A proline flanked by a cysteine and a tryptophan marks the site addressed here, on a bacterial DUF6980 domain-containing protein. It sits in a loop, next to strands that carry several isoleucines. The starting design is a helical minibinder of 79 residues.

Target sequence: MSDHCCQMMNANLAGGETAIEYIPKFREYGIAVFDGGSSYIVIAHCPWCGVLLPESLREHWFSLLEDRGLEPDDQDIPEALRSDAWWKEAI

Starting binder sequence: SRYRSKMRELFALLAQLQQAEDSKLAYRIAEALYDMADALLALLEEADPDDKEARRYKQVVELIISLAKHIIAEWEKRQ

Predicted starting complex, target first:
Amino acid sequence: MSDHCCQMMNANLAGGETAIEYIPKFREYGIAVFDGGSSYIVIAHCPWCGVLLPESLREHWFSLLEDRGLEPDDQDIPEALRSDAWWKEAI
Amino acid sequence: SRYRSKMRELFALLAQLQQAEDSKLAYRIAEALYDMADALLALLEEADPDDKEARRYKQVVELIISLAKHIIAEWEKRQ
């Protein structure tokens, strides 16, 4: 069970068809745009409790791929980089 | 859709809020965001209950209103 900033965040991320999104591999939060794709607007604060959310790791993720000579769509990307494992284990 | 243009403007303001580098700018953007979102919520409340697009946008707009309120309250508390 995810341990986010508050119970409202946890409940909404656990539920389906909500406007709030969390991307574990990037540690990133957003509000869905609902444009027919998967677009969202990154947010820095929780809409319910107002706290500053952890900084997104998206830039660090791409830096790790570049260091290893990988592209985002490569089939042999390590499994740890496909989930939150890579940043929870401190590569 | 009848909401798409207004939603696009709202998302643009939200993106500007996330890029704001000082708290006074963030406060001013949050006020504009709140005003726009509140007006759009009133429009969405009139939609047919079976309108799935309106339901989705209503959820988004309610989140944006809540977010804006936090930022406004934080600024006013520090004044």
């Amino acid at each position: 069970m995810s341990d986010h900033c508050c119970q409202m965040m946890n409940a909404n991320l656990a539920g389906g068809e909500t406007a709030i999104e969390y991307i574990p591999k990037f540690r990133e939060y957003g509000i869905a745009v609902f444009d027919g794709g998967s677009s969202y607007i990154v947010i820095a604060h929780c809409p319910w409790c107002g706290v500053l959310l952890p900084e997104s790791l998206r830039e660090h993720w791409f830096s790790l791929l570049e260091d290893r000579g990988l592209e985002p769509d490569d089939q042999d990307i390590p499994e740890a980089l496909r989930s939150d494992a890579w940043w929870k284990e401190a590569i | 859709s009848r909401y798409r243009s207004k939603m696009r403007e709202l998302f643009a303001l939200l993106a500007q809020l996330q890029q704001a580098e000082d708290s006074k700018l963030a406060y001013r953007i949050a006020e504009a965001l709140y005003d726009m979102a509140d007006a759009l919520l009133a429009l969405l409340e009139e939609a047919d209950p079976d309108d799935k697009e309106a339901r989705r946008y209503k959820q988004v707009v309610e989140l944006i209103i809540s977010l804006a309120k936090h930022i406004i309250a934080e600024w006013e508390k520090r004044q």

All structures and binding effects here are model predictions, and experiments might show something different.

Binder helix 1 lays F11 against target V33 and I41, L14 against target I41, and Q18 against target I43, with a hydrogen bond to the A44 backbone. On helix 3, R56 and V60 meet target F34, while L63, S66, L67 and H70 surround the proline, target P47. Each mutant is made from the best design so far, called the parent, and compared with it.

## Mutant 1: L63P

If L63P is made in helix 3, predicted binding is poorer. The leucine touches target A19, P47 and W48; proline keeps the last two and trades A19 for T18 and I31. Nearby contacts shift too, with binder Q59 and V60 engaging target A19. Proline lacks the amide hydrogen that a helix needs, so local distortion may outweigh these gains. L63 stays.

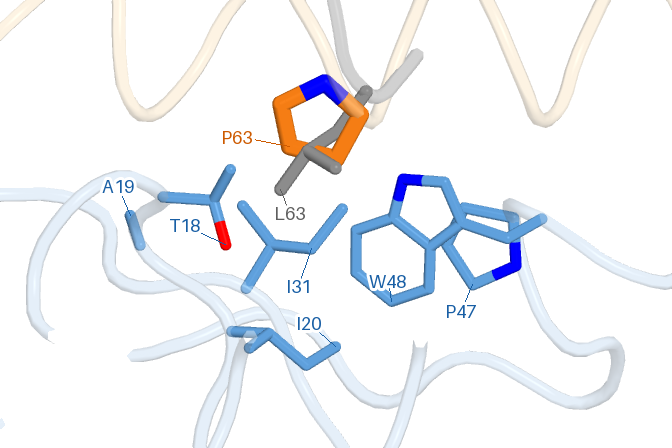
L63P near target T18, A19, I31, P47 and W48, with the old side chain gray, the new one orange and target residues blue. In every panel, a dashed line is a polar contact in that particular model; the text counts only contacts that most of the models share.

## Mutant 2: K69E

With K69E, computed binding comes out about equal to the parent's. Neither side chain at this helix 3 position keeps a lasting contact with the target, which probably explains why even a charge reversal passes unnoticed. The mutation is not kept.

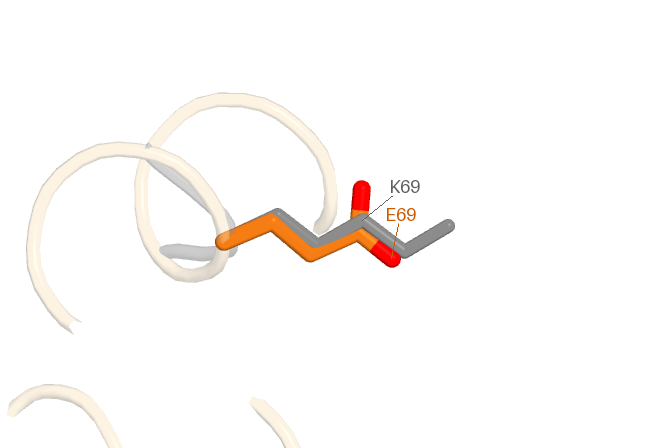
K69E, with no target residue near enough to draw.

## Mutant 3: H70L

H70L seems not to matter for predicted binding. On helix 3, the histidine hydrogen bonds to the backbone of target P47 and W48 and lies along the loop from P47 to G50. Leucine retains only nonpolar contact with P47 and W48. The lost bonds may be worth little, since water can supply similar ones. The parent keeps H70.

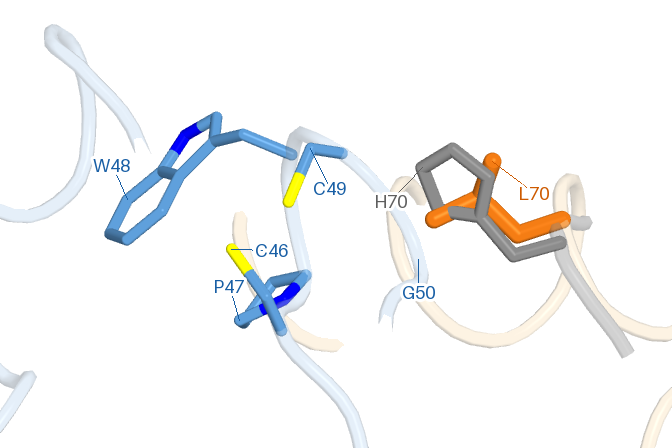
H70L beside the target loop from C46 to G50.

## Mutant 4: L67I

If L67I is made, binding is expected to be better. Both helix 3 side chains touch target P47, but isoleucine contacts I43 in place of H45. Binder I71 picks up target H45, while H70 stops resting on target W48. The branch close to isoleucine's backbone may fit the nonpolar surface of I43 and P47 more snugly. This mutant becomes the parent.

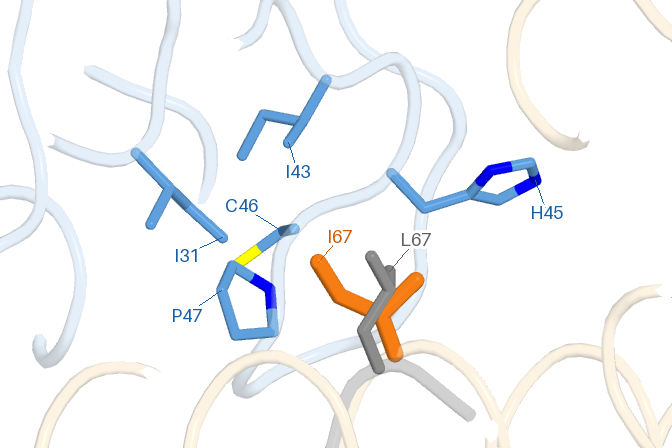
L67I among target I31, I43, H45 and P47.

## Mutant 5: F11L

With F11L in helix 1, modelled binding is weaker than for the parent. Phenylalanine spans target V33 and I41, whereas leucine reaches only V33. A new contact between binder Y57 and target F34 does not make up the difference. The broad ring probably covers this hydrophobic patch better, and F11 is retained.

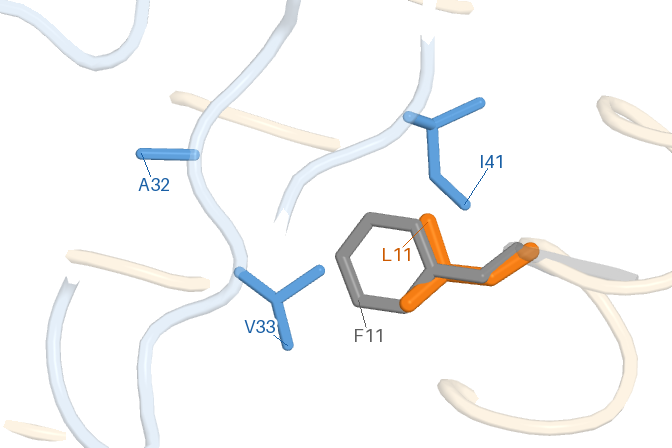
F11L facing target A32, V33 and I41.

## Mutant 6: I67M

I67M seems to hurt predicted binding badly. Isoleucine bridges target I43 and P47, while methionine holds on to I43 alone. A flexible, unbranched chain is likely a poor substitute for a compact one here, even though both are hydrophobic. I67 stays.

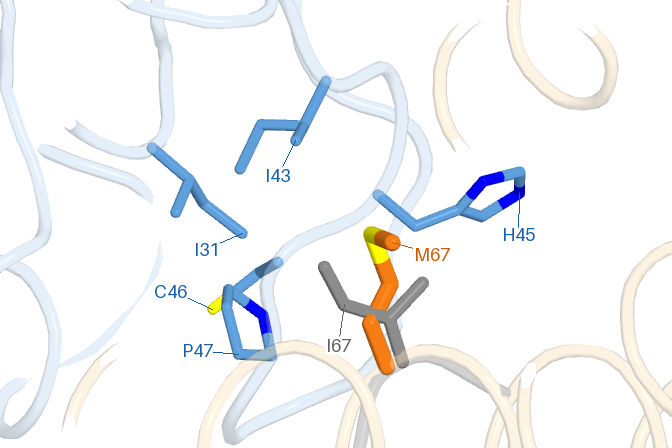
I67M with target I43, H45 and P47 nearby.

## Mutant 7: Q59F

If Q59F is made in helix 3, binding is predicted to be poorer. In the current parent, the glutamine hydrogen bonds to the backbone of target A19. Phenylalanine merely leans on that residue, and its rigid ring apparently gains too little to pay for the lost bond. The mutation is dropped.

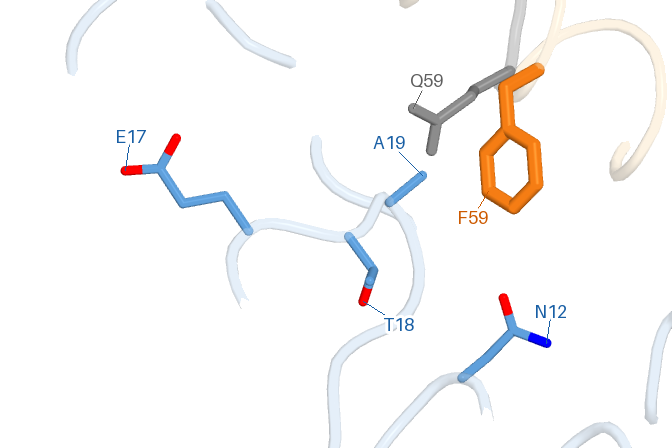
Q59F near target N12, E17, T18 and A19.

## Mutant 8: Q16R

With Q16R, predicted binding is about the same as the parent's. Although helix 1 forms part of the interface, neither glutamine nor arginine at this position engages the target consistently, so the added charge has no evident partner. The parent is unchanged.

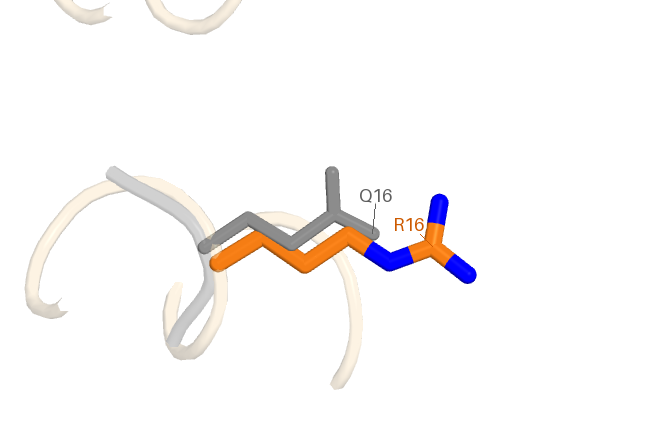
Q16R, with no target residue within drawing range.

## Mutant 9: L14I

L14I appears to weaken binding in the model. Both isomers touch target I41 from helix 1, but binder H70 loses its packing against target P47. Moving the branch point may nudge the whole binder slightly, though the local contacts alone do not explain the result. L14 stays.

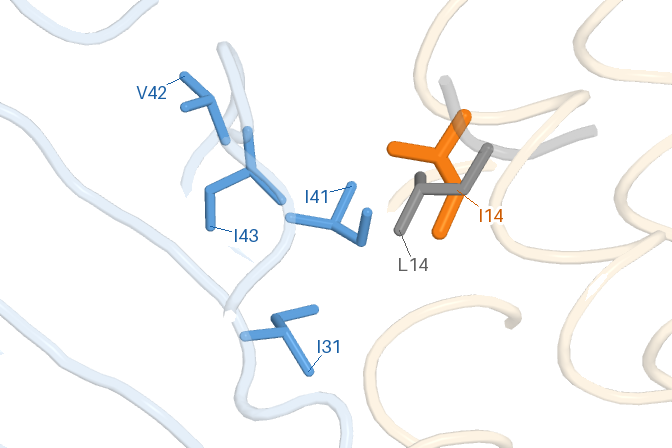
L14I against target I31, I41, V42 and I43.

## Mutant 10: V60I

If V60I is made in helix 3, expect poorer binding. Isoleucine keeps valine's contacts with target I31 and F34 and adds A19, and binder L63 now reaches target I20. More contacts need not mean a better fit: the extra carbon may crowd a place where the helix runs close to the target. The mutation is set aside.

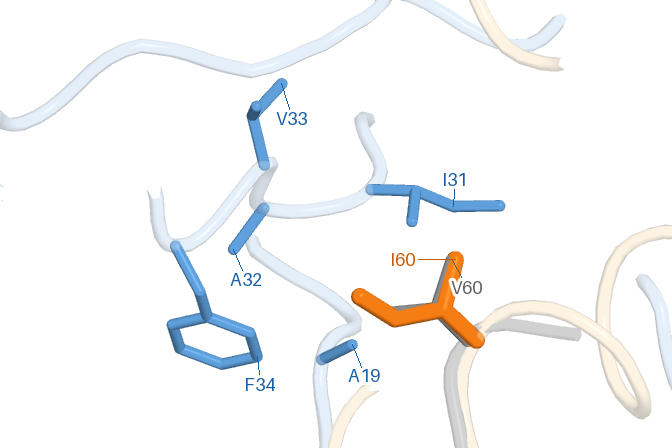
V60I beside target A19 and I31 through F34.

## Mutant 11: F11M

With F11M, computed binding comes out far weaker than for the parent. Methionine still touches target V33 and I41. Binder Y57 gains a hydrogen bond to the backbone of target F34, while V60 loses contact with that residue. These shifts hardly account for so large a drop, but as with leucine, the missing flat, rigid ring is a plausible cause. F11 remains.

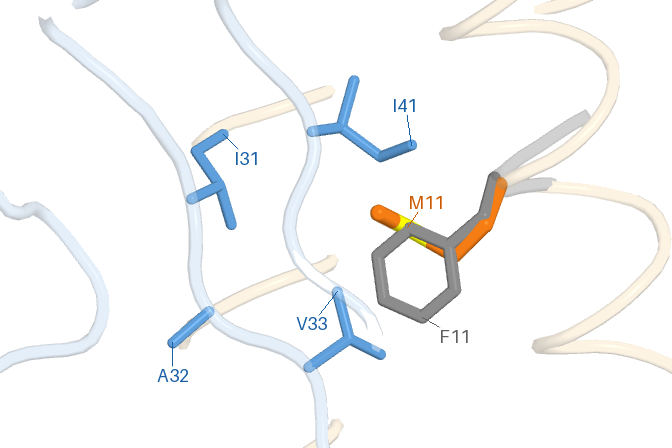
F11M near target I31, A32, V33 and I41.

## Mutant 12: L63A

L63A seems to do severe harm to predicted binding. In this parent, leucine nestles among target I31, P47 and W48. With alanine, the binder cannot be placed reliably, so there are no new contacts to interpret. The leucine probably anchors helix 3 across strand and loop, a span too wide for a methyl group. L63 is kept.

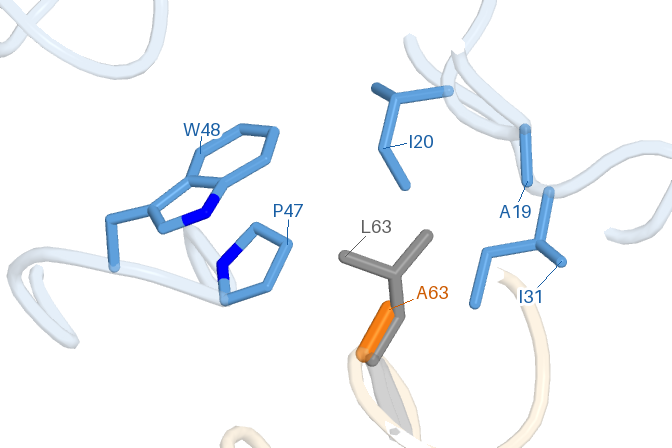
L63A amid target A19, I20, I31, P47 and W48.

## Mutant 13: Q59L

If Q59L is made, predicted binding improves. Leucine gives up the hydrogen bond to target A19 and settles against E17 and T18, and binder L63 gains contact with target I20. Even polar residues offer carbon surfaces, and leucine seems able to use these where phenylalanine, which touches only A19, does not. Q59L joins L67I in the parent.

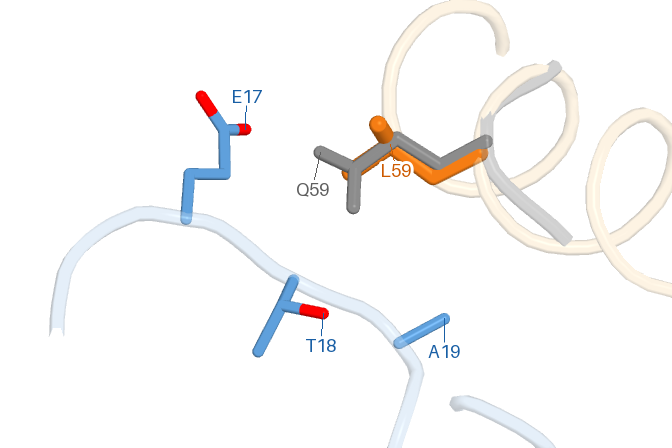
Q59L alongside target E17, T18 and A19.

## Mutant 14: V60A

With V60A, modelled binding comes out stronger than for the parent. Valine presses on target I31 and F34, whereas alanine only grazes these two, A19 and A32. Binder Y57 now rests on target F34, and H70 loses target C49. Together with V60I, this suggests that less bulk lets helix 3 seat more comfortably. V60A is carried forward.

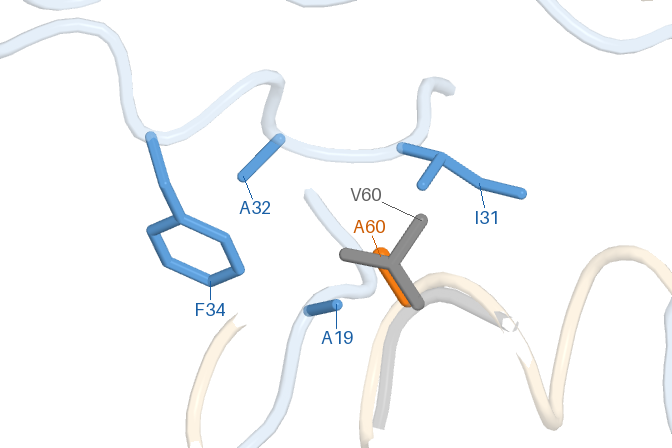
V60A opposite target A19, I31, A32 and F34.

## Mutant 15: F11L

F11L, now made in a parent carrying L59 and A60, again seems to hurt predicted binding. This time leucine keeps both target V33 and I41, and binder H70 regains target C49. Losing I41 therefore cannot be the general reason leucine falls short; the ring's shape and area are likelier explanations. F11 stays.

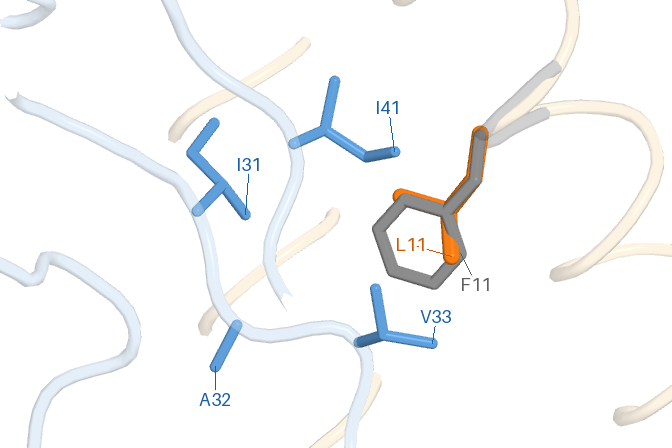
F11L next to target I31, A32, V33 and I41.

## Mutant 16: I67F

If I67F is made, binding is predicted to be far poorer. The ring keeps target I43 and P47 and takes over H45 from binder I71. Elsewhere, binder F11 gains target A32 and A60 gains target F34. The bulky ring may force the helices into a less favorable seating despite these additions. I67 is retained.

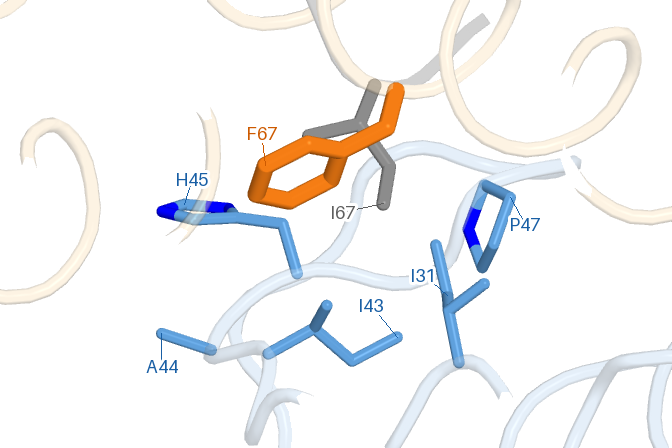
I67F among target I31, I43, A44, H45 and P47.

## Mutant 17: Y57W

With Y57W in helix 3, computed binding is roughly level with the parent's. Both rings lie against target F34, and tryptophan adds a hydrogen bond to the backbone of target V33. That bond brings no evident benefit, perhaps because it only replaces one with water. Y57 stays.

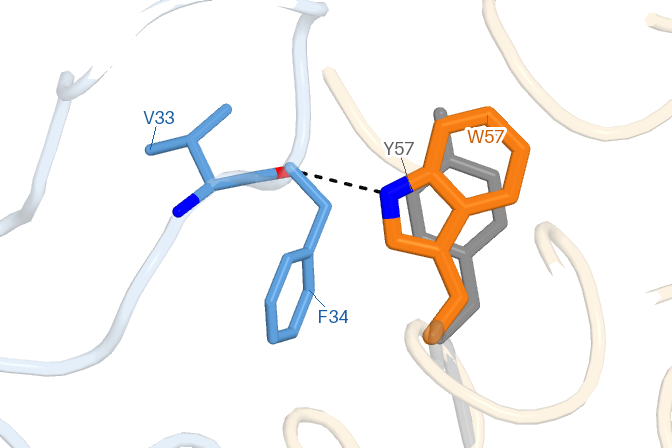
Y57W beside target V33 and F34.

## What the target wants

The best design combines L67I, Q59L and V60A. It is predicted to bind far better than the starting design, and its interface is modelled with confidence.

Final binder sequence: SRYRSKMRELFALLAQLQQAEDSKLAYRIAEALYDMADALLALLEEADPDDKEARRYKLAVELIISIAKHIIAEWEKRQ

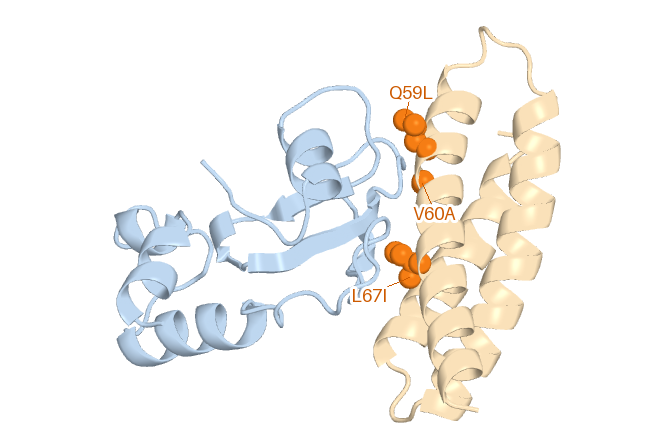
The final complex, with the target pale blue, the binder pale orange and the side chains changed by Q59L, V60A and L67I as orange spheres.

The predictions favor a hydrophobic face with closely matched shapes. On binder helix 3, leucine at 63 fills the space among target A19, I20, I31, P47 and W48, and isoleucine at 67 bridges target I43 and P47. Position 59 prefers leucine against target E17 and T18, while position 60 does best with a small alanine. On helix 1, the favored residues are phenylalanine at 11, covering target V33 and I41, and leucine at 14.

Around this core, binder R55 forms a salt bridge with target E17, R56 and Y57 flank target F34, S66 touches target P47, and I71 meets target H45. Binder Q18 and H70 hydrogen bond to the target backbone. Most of these positions are untested, but 57 accepts tryptophan and 70 accepts leucine, and the charge changes at 16 and 69, outside the contact surface, make little predicted difference.

The predictions argue against proline or alanine at 63, methionine or phenylalanine at 67, phenylalanine at 59, extra bulk at 60, isoleucine at 14, and loss of the ring at 11. On this target, they reward a side chain that fits its place over one that simply touches more residues.